The target is an AMP-binding enzyme from Microbacteriaceae.

Target sequence: MERALASLPGCEACCAVALPDSKLGSIVAVVVEGDADALPTKAQMLGHLRAHLAPQFVPHRLYRAQLLPRTAGGKIRRAAVLDLVTAGEAVRL

Starting antibody Fv, numbered sequentially along each chain: VH: QVQLVQSGAEVRKPGASTKVSCKASGYSFTEHAIHWVRQAPGQGLEWMGIIVPFDGSATYAQKLQGRVTMTRDTSTSTVYMELSSLRSEDTAVYYCARTHEPEEGKKKVEDYWGQGTLVTVSS VL: QSVLTQPSSVSGTPGQRVTISCSGSSSNIGRANVNWYQQLPGTAPKLLIYGNNKRASGVPDRFSGSKSGTSASLAISGLQSEDEADYYCAAYDLSLRASVFGGGTKLTVL

The two are predicted to dock like this:
């Protein structure tokens, strides 16, 4: 789902994380790096994802964050992105 | 109404442990993370850690790693913070808090704090 | 020793505009949103500003926040006696993987 969303212009930097959910046990959320004004709308993101993924692989939630944490080599650190979401530092779309 | 009610004040000796409770009501307990924050007398706020009540996972401030444990009991909607090997510098008011969770389109944004628990470490 | 730096005190008279600064780094304010908390004497902190510049529910519009680079500011216009409190900035620190607070600013209304 990261690769599918990253092909939408403006969403090139994104990261999938697993979050706990009381109904489903675990859900997948995707966090997109960017400001609200620079990103596609939630509807555009979901439309793009639904066009490229089977329904079971469409993320349950979308978030945005100003900056995704990275290693010195430039790779997005998934555990640090999860911490950021858990701490309430990402905006749920 | 969301409410976080903490256990009462405690006096402890150096080297002992303290366990502060925070009982949540008015919302779905397992769906929101709880932070612990302390404040020494006349000092500022210090973040201690965060617990996710759904699965009991927790992350702690690096300074407190190895001395702090956060747990929960979903049947009583209660989180606990335990601090061991107490020192005089651990004298503080300890707060639990459910902090805001930002969401586009949501109008009401607020946080909820417990009333605070004074823990005094004294010989 | 707080990770974020605030002045220890600020004062003003009723009706004035005052500002409280908060200085951080690229690992926190430069890369994460700033929140502001108000703590009235003898009470728990309360969220005042989130997302750098958005007011929490019930917060009067005379409170405003801003962020530039690695610094943030809380402004209070039309100062009132009930604004006398301690104010804390806070941000997530991406390097520490932890929330961090400023040292707090005591606002006195003269």
């Amino acid at each position: 789902m990261e690769r599918a969303l990253a092909s939408l212009p403006g969403c090139e930097a994104c990261c999938a994380v697993a979050l706990p959910d009381s109904k489903l046990g675990s859900i997948v959320a995707v966090v997109v790096e960017g400001d609200a004004d620079a990103l596609p709308t939630k509807a555009q993101m979901l439309g793009h994802l639904r066009a490229h993924l089977a329904p079971q692989f469409v993320p349950h939630r979308l978030y945005r964050a100003q900056l995704l944490p990275r290693t010195a080599g430039g790779k997005i650190r998934r555990a640090a992105v999860l911490d950021l979401v858990t701490a309430g530092e990402a905006v749920r779309l | 109404q969301v409410q976080l009610v903490q256990s009462g004040a405690e006096v402890r000796k150096p080297g002992a442990s303290t366990k502060v409770s925070c009982k949540a009501s008015g919302y779905s307990f397992t769906e929101h993370a709880i932070h612990w924050v302390r404040q020494a007398p006349g000092q500022g706020l210090e973040w201690m850690g965060i617990i996710v009540p759904f699965d009991g996972s927790a992350t702690y401030a690096q300074k407190l790693q190895g001395r702090v444990t956060m747990t929960r009991d979903t049947s009583t909607s209660t989180v606990y913070m335990e601090l061991s090997s107490l020192r005089s510098e651990d004298t503080a008011v300890y707060y639990c808090a459910r902090t805001h969770e930002p969401e586009e389109g949501k109008k009401k944004v607020e946080d909820y704090w417990g009333q605070g628990t004074l823990v005094t470490v004294s010989s | 020793q707080s990770v974020l730096t605030q002045p220890s005190s600020v004062s003003g008279t009723p009706g004035q505009r005052v500002t409280i600064s908060c200085s951080g780094s690229s690992s926190n304010i430069g890369r994460a949103n700033v929140n502001w908390y108000q703590q009235l004497p003898g009470t728990a902190p309360k969220l005042l500003i989130y997302g750098n510049n958005k007011r929490a529910s019930g917060v009067p519009d005379r409170f405003s926040g801003s962020k530039s680079g690695t610094s943030a500011s809380l402004a209070i216009s039309g100062l009132q006696s009930e604004d006398e409190a301690d104010y804390y900035c806070a941000a997530y620190d991406l390097s520490l993987r932890a929330s961090v607070f400023g040292g707090g600013t005591k606002l006195t209304v003269l």

Every structure and binding outcome here is a prediction, with no experimental measurement behind it.

## Candidate 1: heavy 102 and light 94

The first candidate combined heavy p.Pro102Lys + light p.Leu94Thr. In the starting template, heavy Pro102 in CDR-H3 rested on target Gly88 and Val91 and shared a backbone hydrogen bond with target Arg92. Light Leu94 in CDR-L3 touched target Pro69.

The predicted effect on affinity was strongly detrimental, and no reliable binding pose emerged. A lysine close to the target's arginines may have been unwelcome, but neither mutation could be blamed individually.

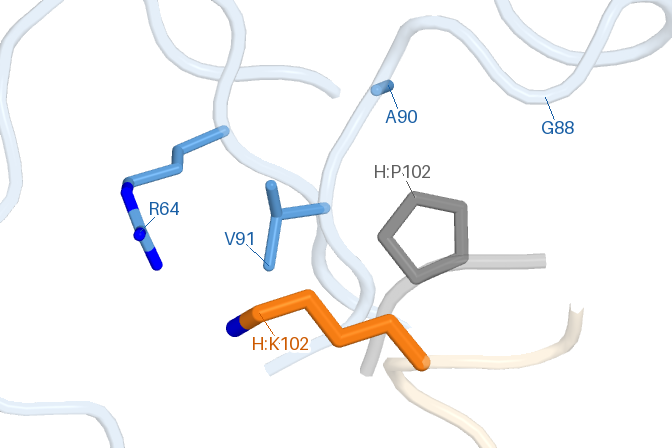
Heavy p.Pro102Lys overlaid on the template's pose near target Arg64, Gly88, Ala90 and Val91, with the old side chain gray, the new one orange and target residues blue. In every panel, a dashed line is a polar contact in that particular model; a bond that most other predictions lack is treated as absent in the text.

## Candidate 2: light 97

Light p.Arg97Glu reversed a charge in CDR-L3. The arginine had formed a salt bridge with target Asp83 and touched Ala80 on the same helix, while sitting near the positively charged target Arg77.

The variant was predicted to bind far less tightly than the template and could not be placed with confidence. Facing Asp83 with another acid probably cost more than any attraction to Arg77 could repay.

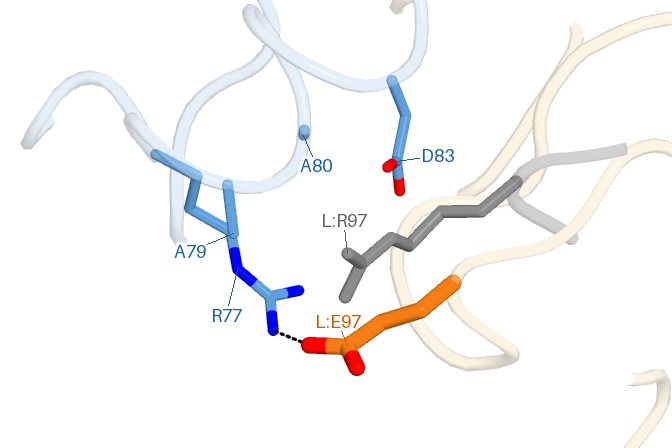
Light p.Arg97Glu with target Arg77, Ala79, Ala80 and Asp83.

## Candidate 3: heavy 35 and 100

Next came heavy p.His35Phe + p.His100Ser. His35 in CDR-H1 only grazed target Ala87, and His100 in CDR-H3 only grazed target Gly88.

Binding was modelled for the pair, which hurt it badly and left no trustworthy pose. Such faint contacts did not explain the loss; either histidine might have helped shape the antibody's loops.

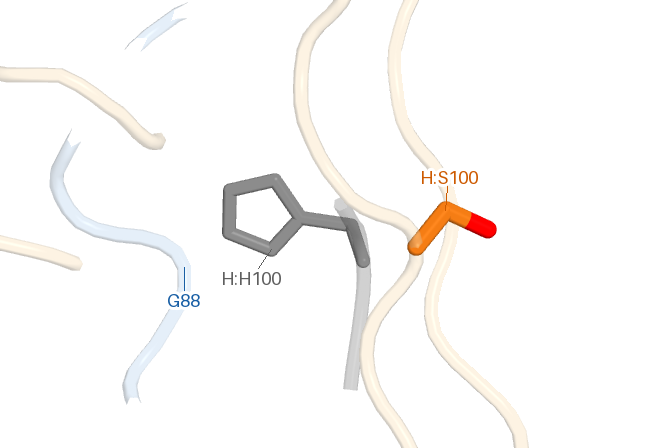
Heavy p.His100Ser beside target Gly88.

## Candidate 4: heavy 103

Heavy p.Glu103Gln removed the charge from a CDR-H3 side chain that lay against target Arg92.

No real effect on affinity was expected, and the template stayed. The glutamine lay against Arg92 just as the glutamate had, suggesting that the side chain's shape mattered more than its charge.

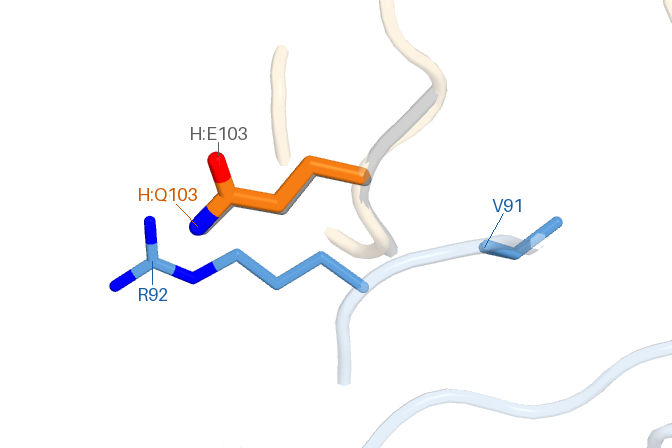
Heavy p.Glu103Gln with target Val91 and Arg92.

## Candidate 5: heavy 104

Heavy p.Glu104Val changed the neighboring glutamate, which formed a salt bridge with target Arg64, touched target Leu93 and made a backbone hydrogen bond with target Arg92.

The computed complex was much weaker than the template's, with no dependable pose. Valine cannot form the salt bridge, and its branching close to the main chain may also have disturbed the backbone pairing.

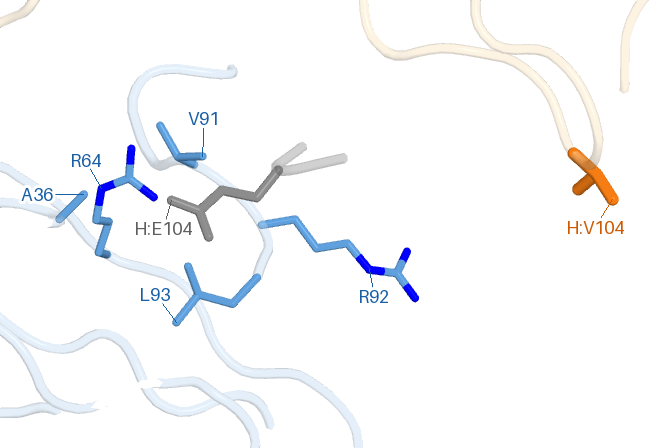
Heavy p.Glu104Val overlaid on the template's pose near target Ala36, Arg64, Val91, Arg92 and Leu93.

## Candidate 6: heavy 55

Heavy p.Asp55Glu added one methylene to a CDR-H2 residue that had no consistent contact with the target.

This mutation severely hurt predicted binding, and the complex could not be modelled confidently. The contacts offered no explanation, although a short aspartate can stabilize a turn in ways that glutamate cannot.

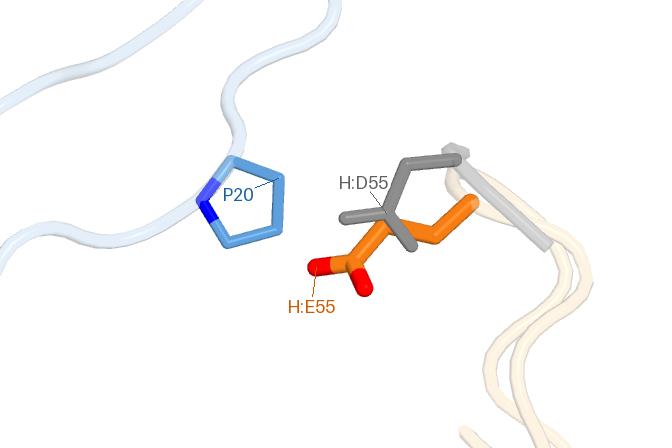
Heavy p.Asp55Glu near target Pro20.

## Candidate 7: light 92

Light p.Tyr92Glu replaced a CDR-L3 aromatic ring that leaned on target Ala87 and Glu89.

The expected effect on affinity was detrimental. The glutamate touched target Leu84 and Ala87, while light Asn35 and Asn52 gained hydrogen bonds to target Glu89 and Gln66, respectively. Light Arg97 also moved clear of target Arg77. These gains apparently did not make up for putting an acid in place of a broad ring on a greasy patch flanked by target Asp83 and Glu89.

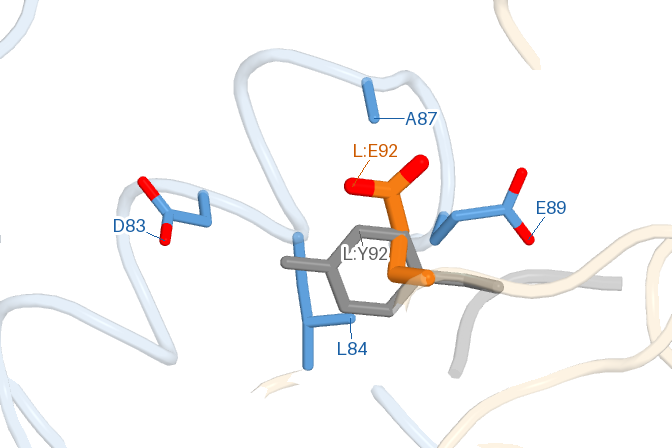
Light p.Tyr92Glu with target Asp83, Leu84, Ala87 and Glu89.

## Candidate 8: heavy 54

Heavy p.Phe54Ala trimmed a CDR-H2 side chain that spread across target Pro20, Asp21, Ser22 and Gly25.

The variant was predicted to bind more tightly and became the template. Alanine still touched Pro20 and Asp21, and heavy Asp55 now reached Pro20 too. Heavy Thr30 took over from heavy Glu31 in hydrogen bonding to target Ser22, while heavy Glu104 lost some packing against target Arg64. Removing the ring may have let the loop settle more comfortably against this largely polar stretch.

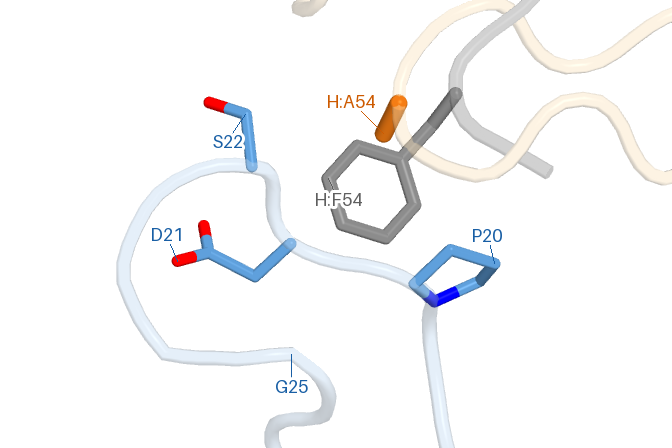
Heavy p.Phe54Ala with target Pro20, Asp21, Ser22 and Gly25.

## Candidate 9: heavy 103, threonine

Heavy p.Glu103Thr put a short, branched residue where glutamate still lay along target Arg92.

Modelled binding suffered greatly, and no convincing pose was found. Since glutamine had been tolerated, the lost charge was an unlikely cause. Threonine may have been too short to cover the arginine, or awkward for the loop's backbone.

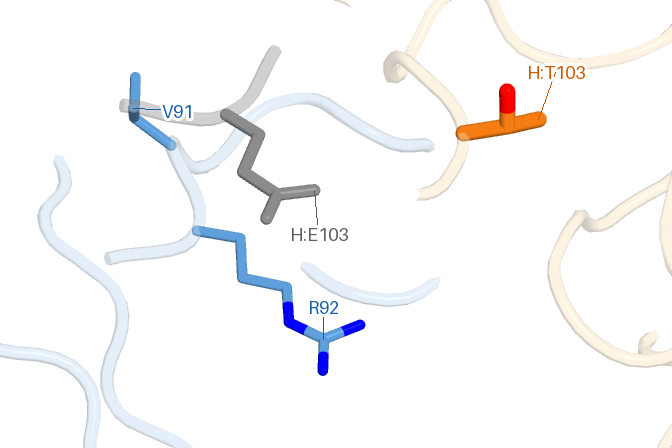
Heavy p.Glu103Thr overlaid on the template's pose near target Val91 and Arg92.

## Candidate 10: heavy 103, tryptophan

Heavy p.Glu103Trp placed a large aromatic side chain at the same contact with target Arg92.

The predicted effect on affinity was strongly detrimental, again without a reliable pose. Tryptophan can stack on arginine, but it may have been too bulky here. Taken together, the three substitutions pointed to a need for a long, slender polar side chain.

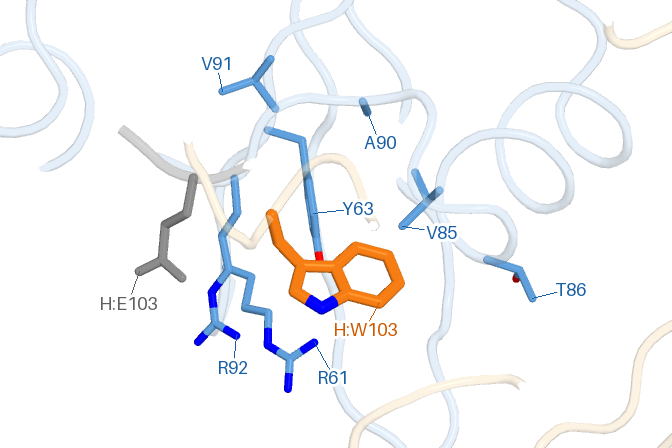
Heavy p.Glu103Trp overlaid on the template's pose near target Arg61, Tyr63, Val85, Thr86, Ala90, Val91 and Arg92.

## Candidate 11: light 94

Light p.Leu94Gln changed the leucine that touched target Pro69 and, in the current template, hydrogen bonded through its backbone to target Arg77.

The computed complex was tighter than the template's, so the mutation was carried forward. Glutamine hydrogen bonded to the backbone of target Arg70 and rested against Arg77. Elsewhere, heavy Thr99 gained a hydrogen bond to the backbone of target Ala87. The amide probably suited this loop because it could engage polar groups that leucine's side chain could not.

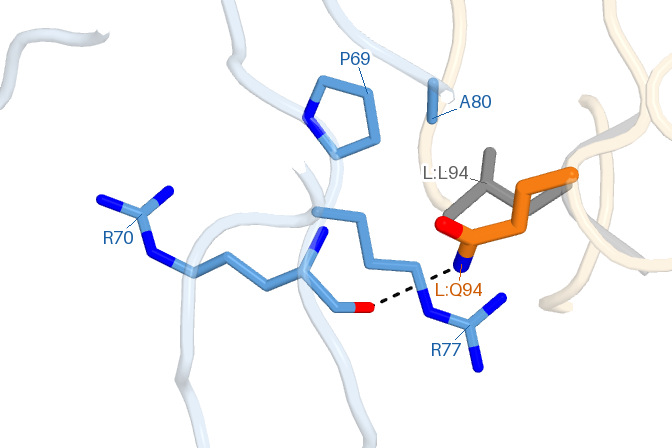
Light p.Leu94Gln with target Pro69, Arg70, Arg77 and Ala80.

## Candidate 12: heavy 102

Heavy p.Pro102Glu replaced the proline that sat on target Val91 and paired with the backbone of target Arg92.

The mutation helped predicted binding and joined the template. Glutamate kept both contacts, while heavy His35 lost its contact with target Ala87 and light Lys54 came near the like-charged target Arg64. None of this explained the gain. A freer backbone or a negative charge near the target's arginines might have helped; either way, proline was not essential.

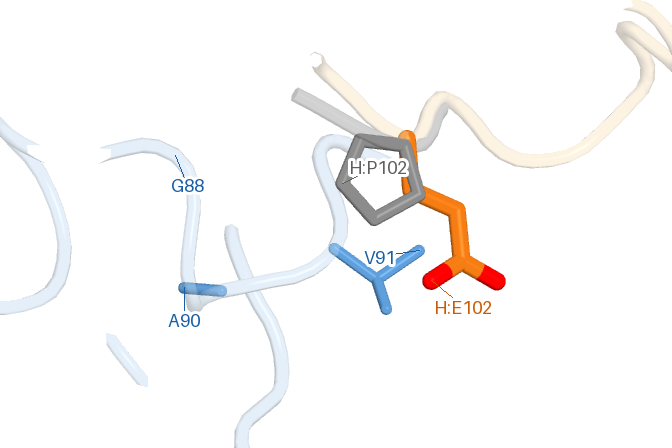
Heavy p.Pro102Glu with target Gly88, Ala90 and Val91.

## Candidate 13: light 92, valine

Light p.Tyr92Val shortened the tyrosine, which by now covered target Ala80, Asp83 and Leu84 and hydrogen bonded to Asp83.

The expected effect on affinity was severely detrimental. Valine only brushed target Asp83, Leu84, Ala87 and Glu89. Light Gln94 picked up target Pro69, but heavy Ile50 lost target Ala87. Considering the earlier glutamate as well, this helix seemed to need the tyrosine's reach and broad surface, which a small hydrophobic residue could not supply.

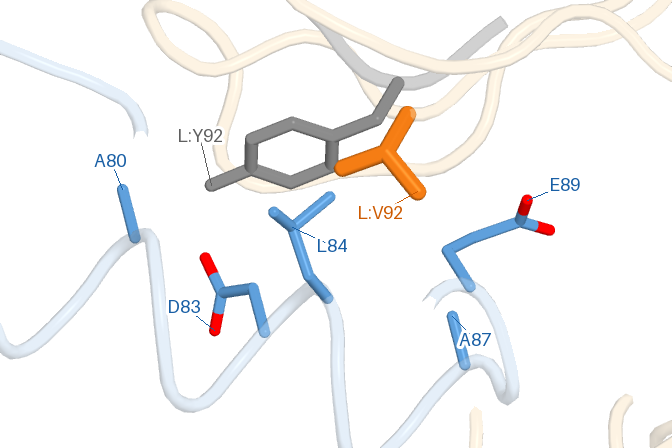
Light p.Tyr92Val with target Ala80, Asp83, Leu84, Ala87 and Glu89.

## Candidate 14: light 97, lysine

Light p.Arg97Lys kept the positive charge at the salt bridge with target Asp83.

The variant was predicted to bind far less tightly than the template. Lysine held no lasting contact with the target, and heavy Ile50 again lost target Ala87, although light Gln94 gained packing on target Pro69 and a hydrogen bond to target Arg77. Charge alone appeared insufficient: arginine's longer reach and forked tip were probably needed to hold Asp83.

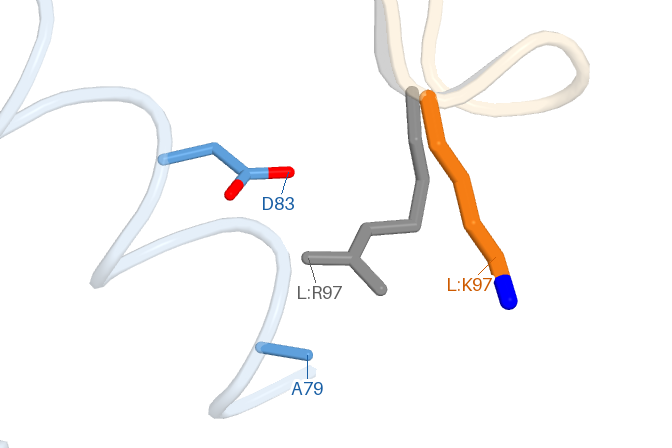
Light p.Arg97Lys with target Ala79 and Asp83.

## Candidate 15: light 35

Light p.Asn35Tyr enlarged a CDR-L1 residue that hydrogen bonded to target Glu89.

This substantially hurt modelled binding. Tyrosine pressed against Glu89 without keeping the hydrogen bond, and heavy Ile50 lost its contact with target Ala87. The ring probably deprived the acid of a polar partner and may have nudged the adjacent helix out of position.

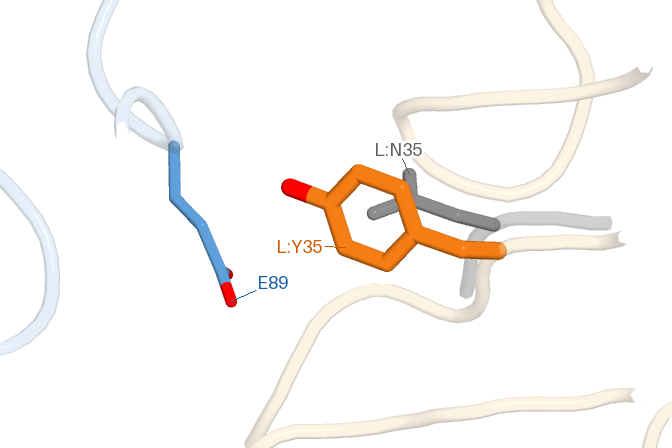
Light p.Asn35Tyr beside target Glu89.

## Candidate 16: heavy 101 and light 32

Heavy p.Glu101Gln + light p.Ala32Leu changed one residue in CDR-H3 and one in CDR-L1, neither of which had been in stable contact with the target.

The predicted effect on affinity was beneficial, and both were kept. Heavy Gln101 hydrogen bonded to the backbone of target Ala90, and light Leu32 packed against target Pro69. Light Arg31 gained a salt bridge with target Glu33 and a hydrogen bond to the backbone of target Leu68, despite approaching the like-charged target Arg70. An amide can donate to a backbone carbonyl, and leucine offers proline a hydrophobic surface, so either mutation or both could have contributed.

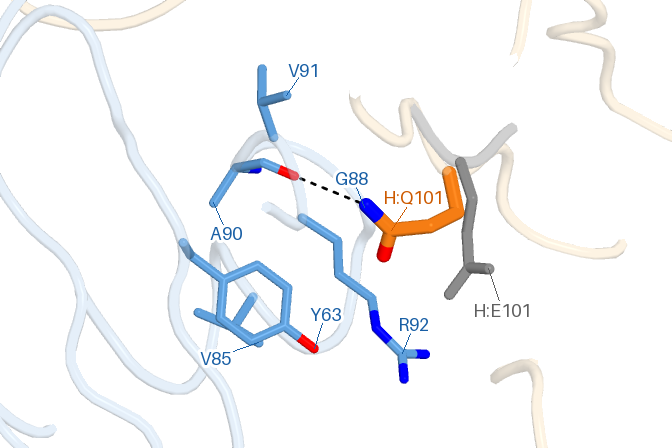
Heavy p.Glu101Gln with target Tyr63, Val85, Gly88, Ala90, Val91 and Arg92.

## What this target wants

The best design carried heavy p.Phe54Ala + p.Glu101Gln + p.Pro102Glu and light p.Ala32Leu + p.Leu94Gln. It was predicted to bind far better than the starting antibody, with a confidently modelled interface.

Final sequence: VH: QVQLVQSGAEVRKPGASTKVSCKASGYSFTEHAIHWVRQAPGQGLEWMGIIVPADGSATYAQKLQGRVTMTRDTSTSTVYMELSSLRSEDTAVYYCARTHQEEEGKKKVEDYWGQGTLVTVSS VL: QSVLTQPSSVSGTPGQRVTISCSGSSSNIGRLNVNWYQQLPGTAPKLLIYGNNKRASGVPDRFSGSKSGTSASLAISGLQSEDEADYYCAAYDQSLRASVFGGGTKLTVL

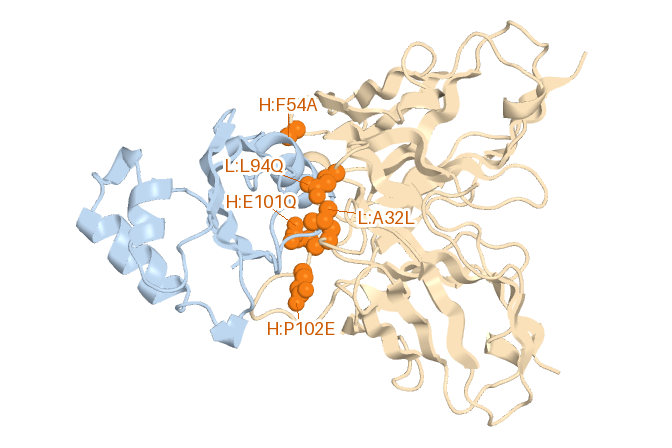
The whole final complex, with the target pale blue, the antibody pale orange and the side chains that differ from the start as orange spheres.

The predictions favored a CDR-H3 that followed the target's C-terminal loop, with heavy Glu102 and Glu104 pairing with the backbone of target Arg92. Between them, heavy 103 suited glutamate or glutamine, and heavy Glu104 supplied an acid for target Arg64. At the target's helix, they favored light Tyr92 across Ala80, Asp83 and Leu84, with light Arg97 bridging to Asp83. Target Glu89, just beyond, suited the small polar light Asn35.

Around this core, the models preferred a small heavy 54 beside target Pro20 and a glutamine at light 94 for the backbone of target Arg70. Heavy Gln101 and light Leu32 were favored as a pair.

The predictions argued against branched or bulky residues at heavy 103, valine at heavy 104, shrinking light Tyr92 and enlarging light Asn35. Even conservative swaps called for caution: both lysine at light 97 and glutamate at heavy 55 preserved charge, yet sharply weakened computed binding.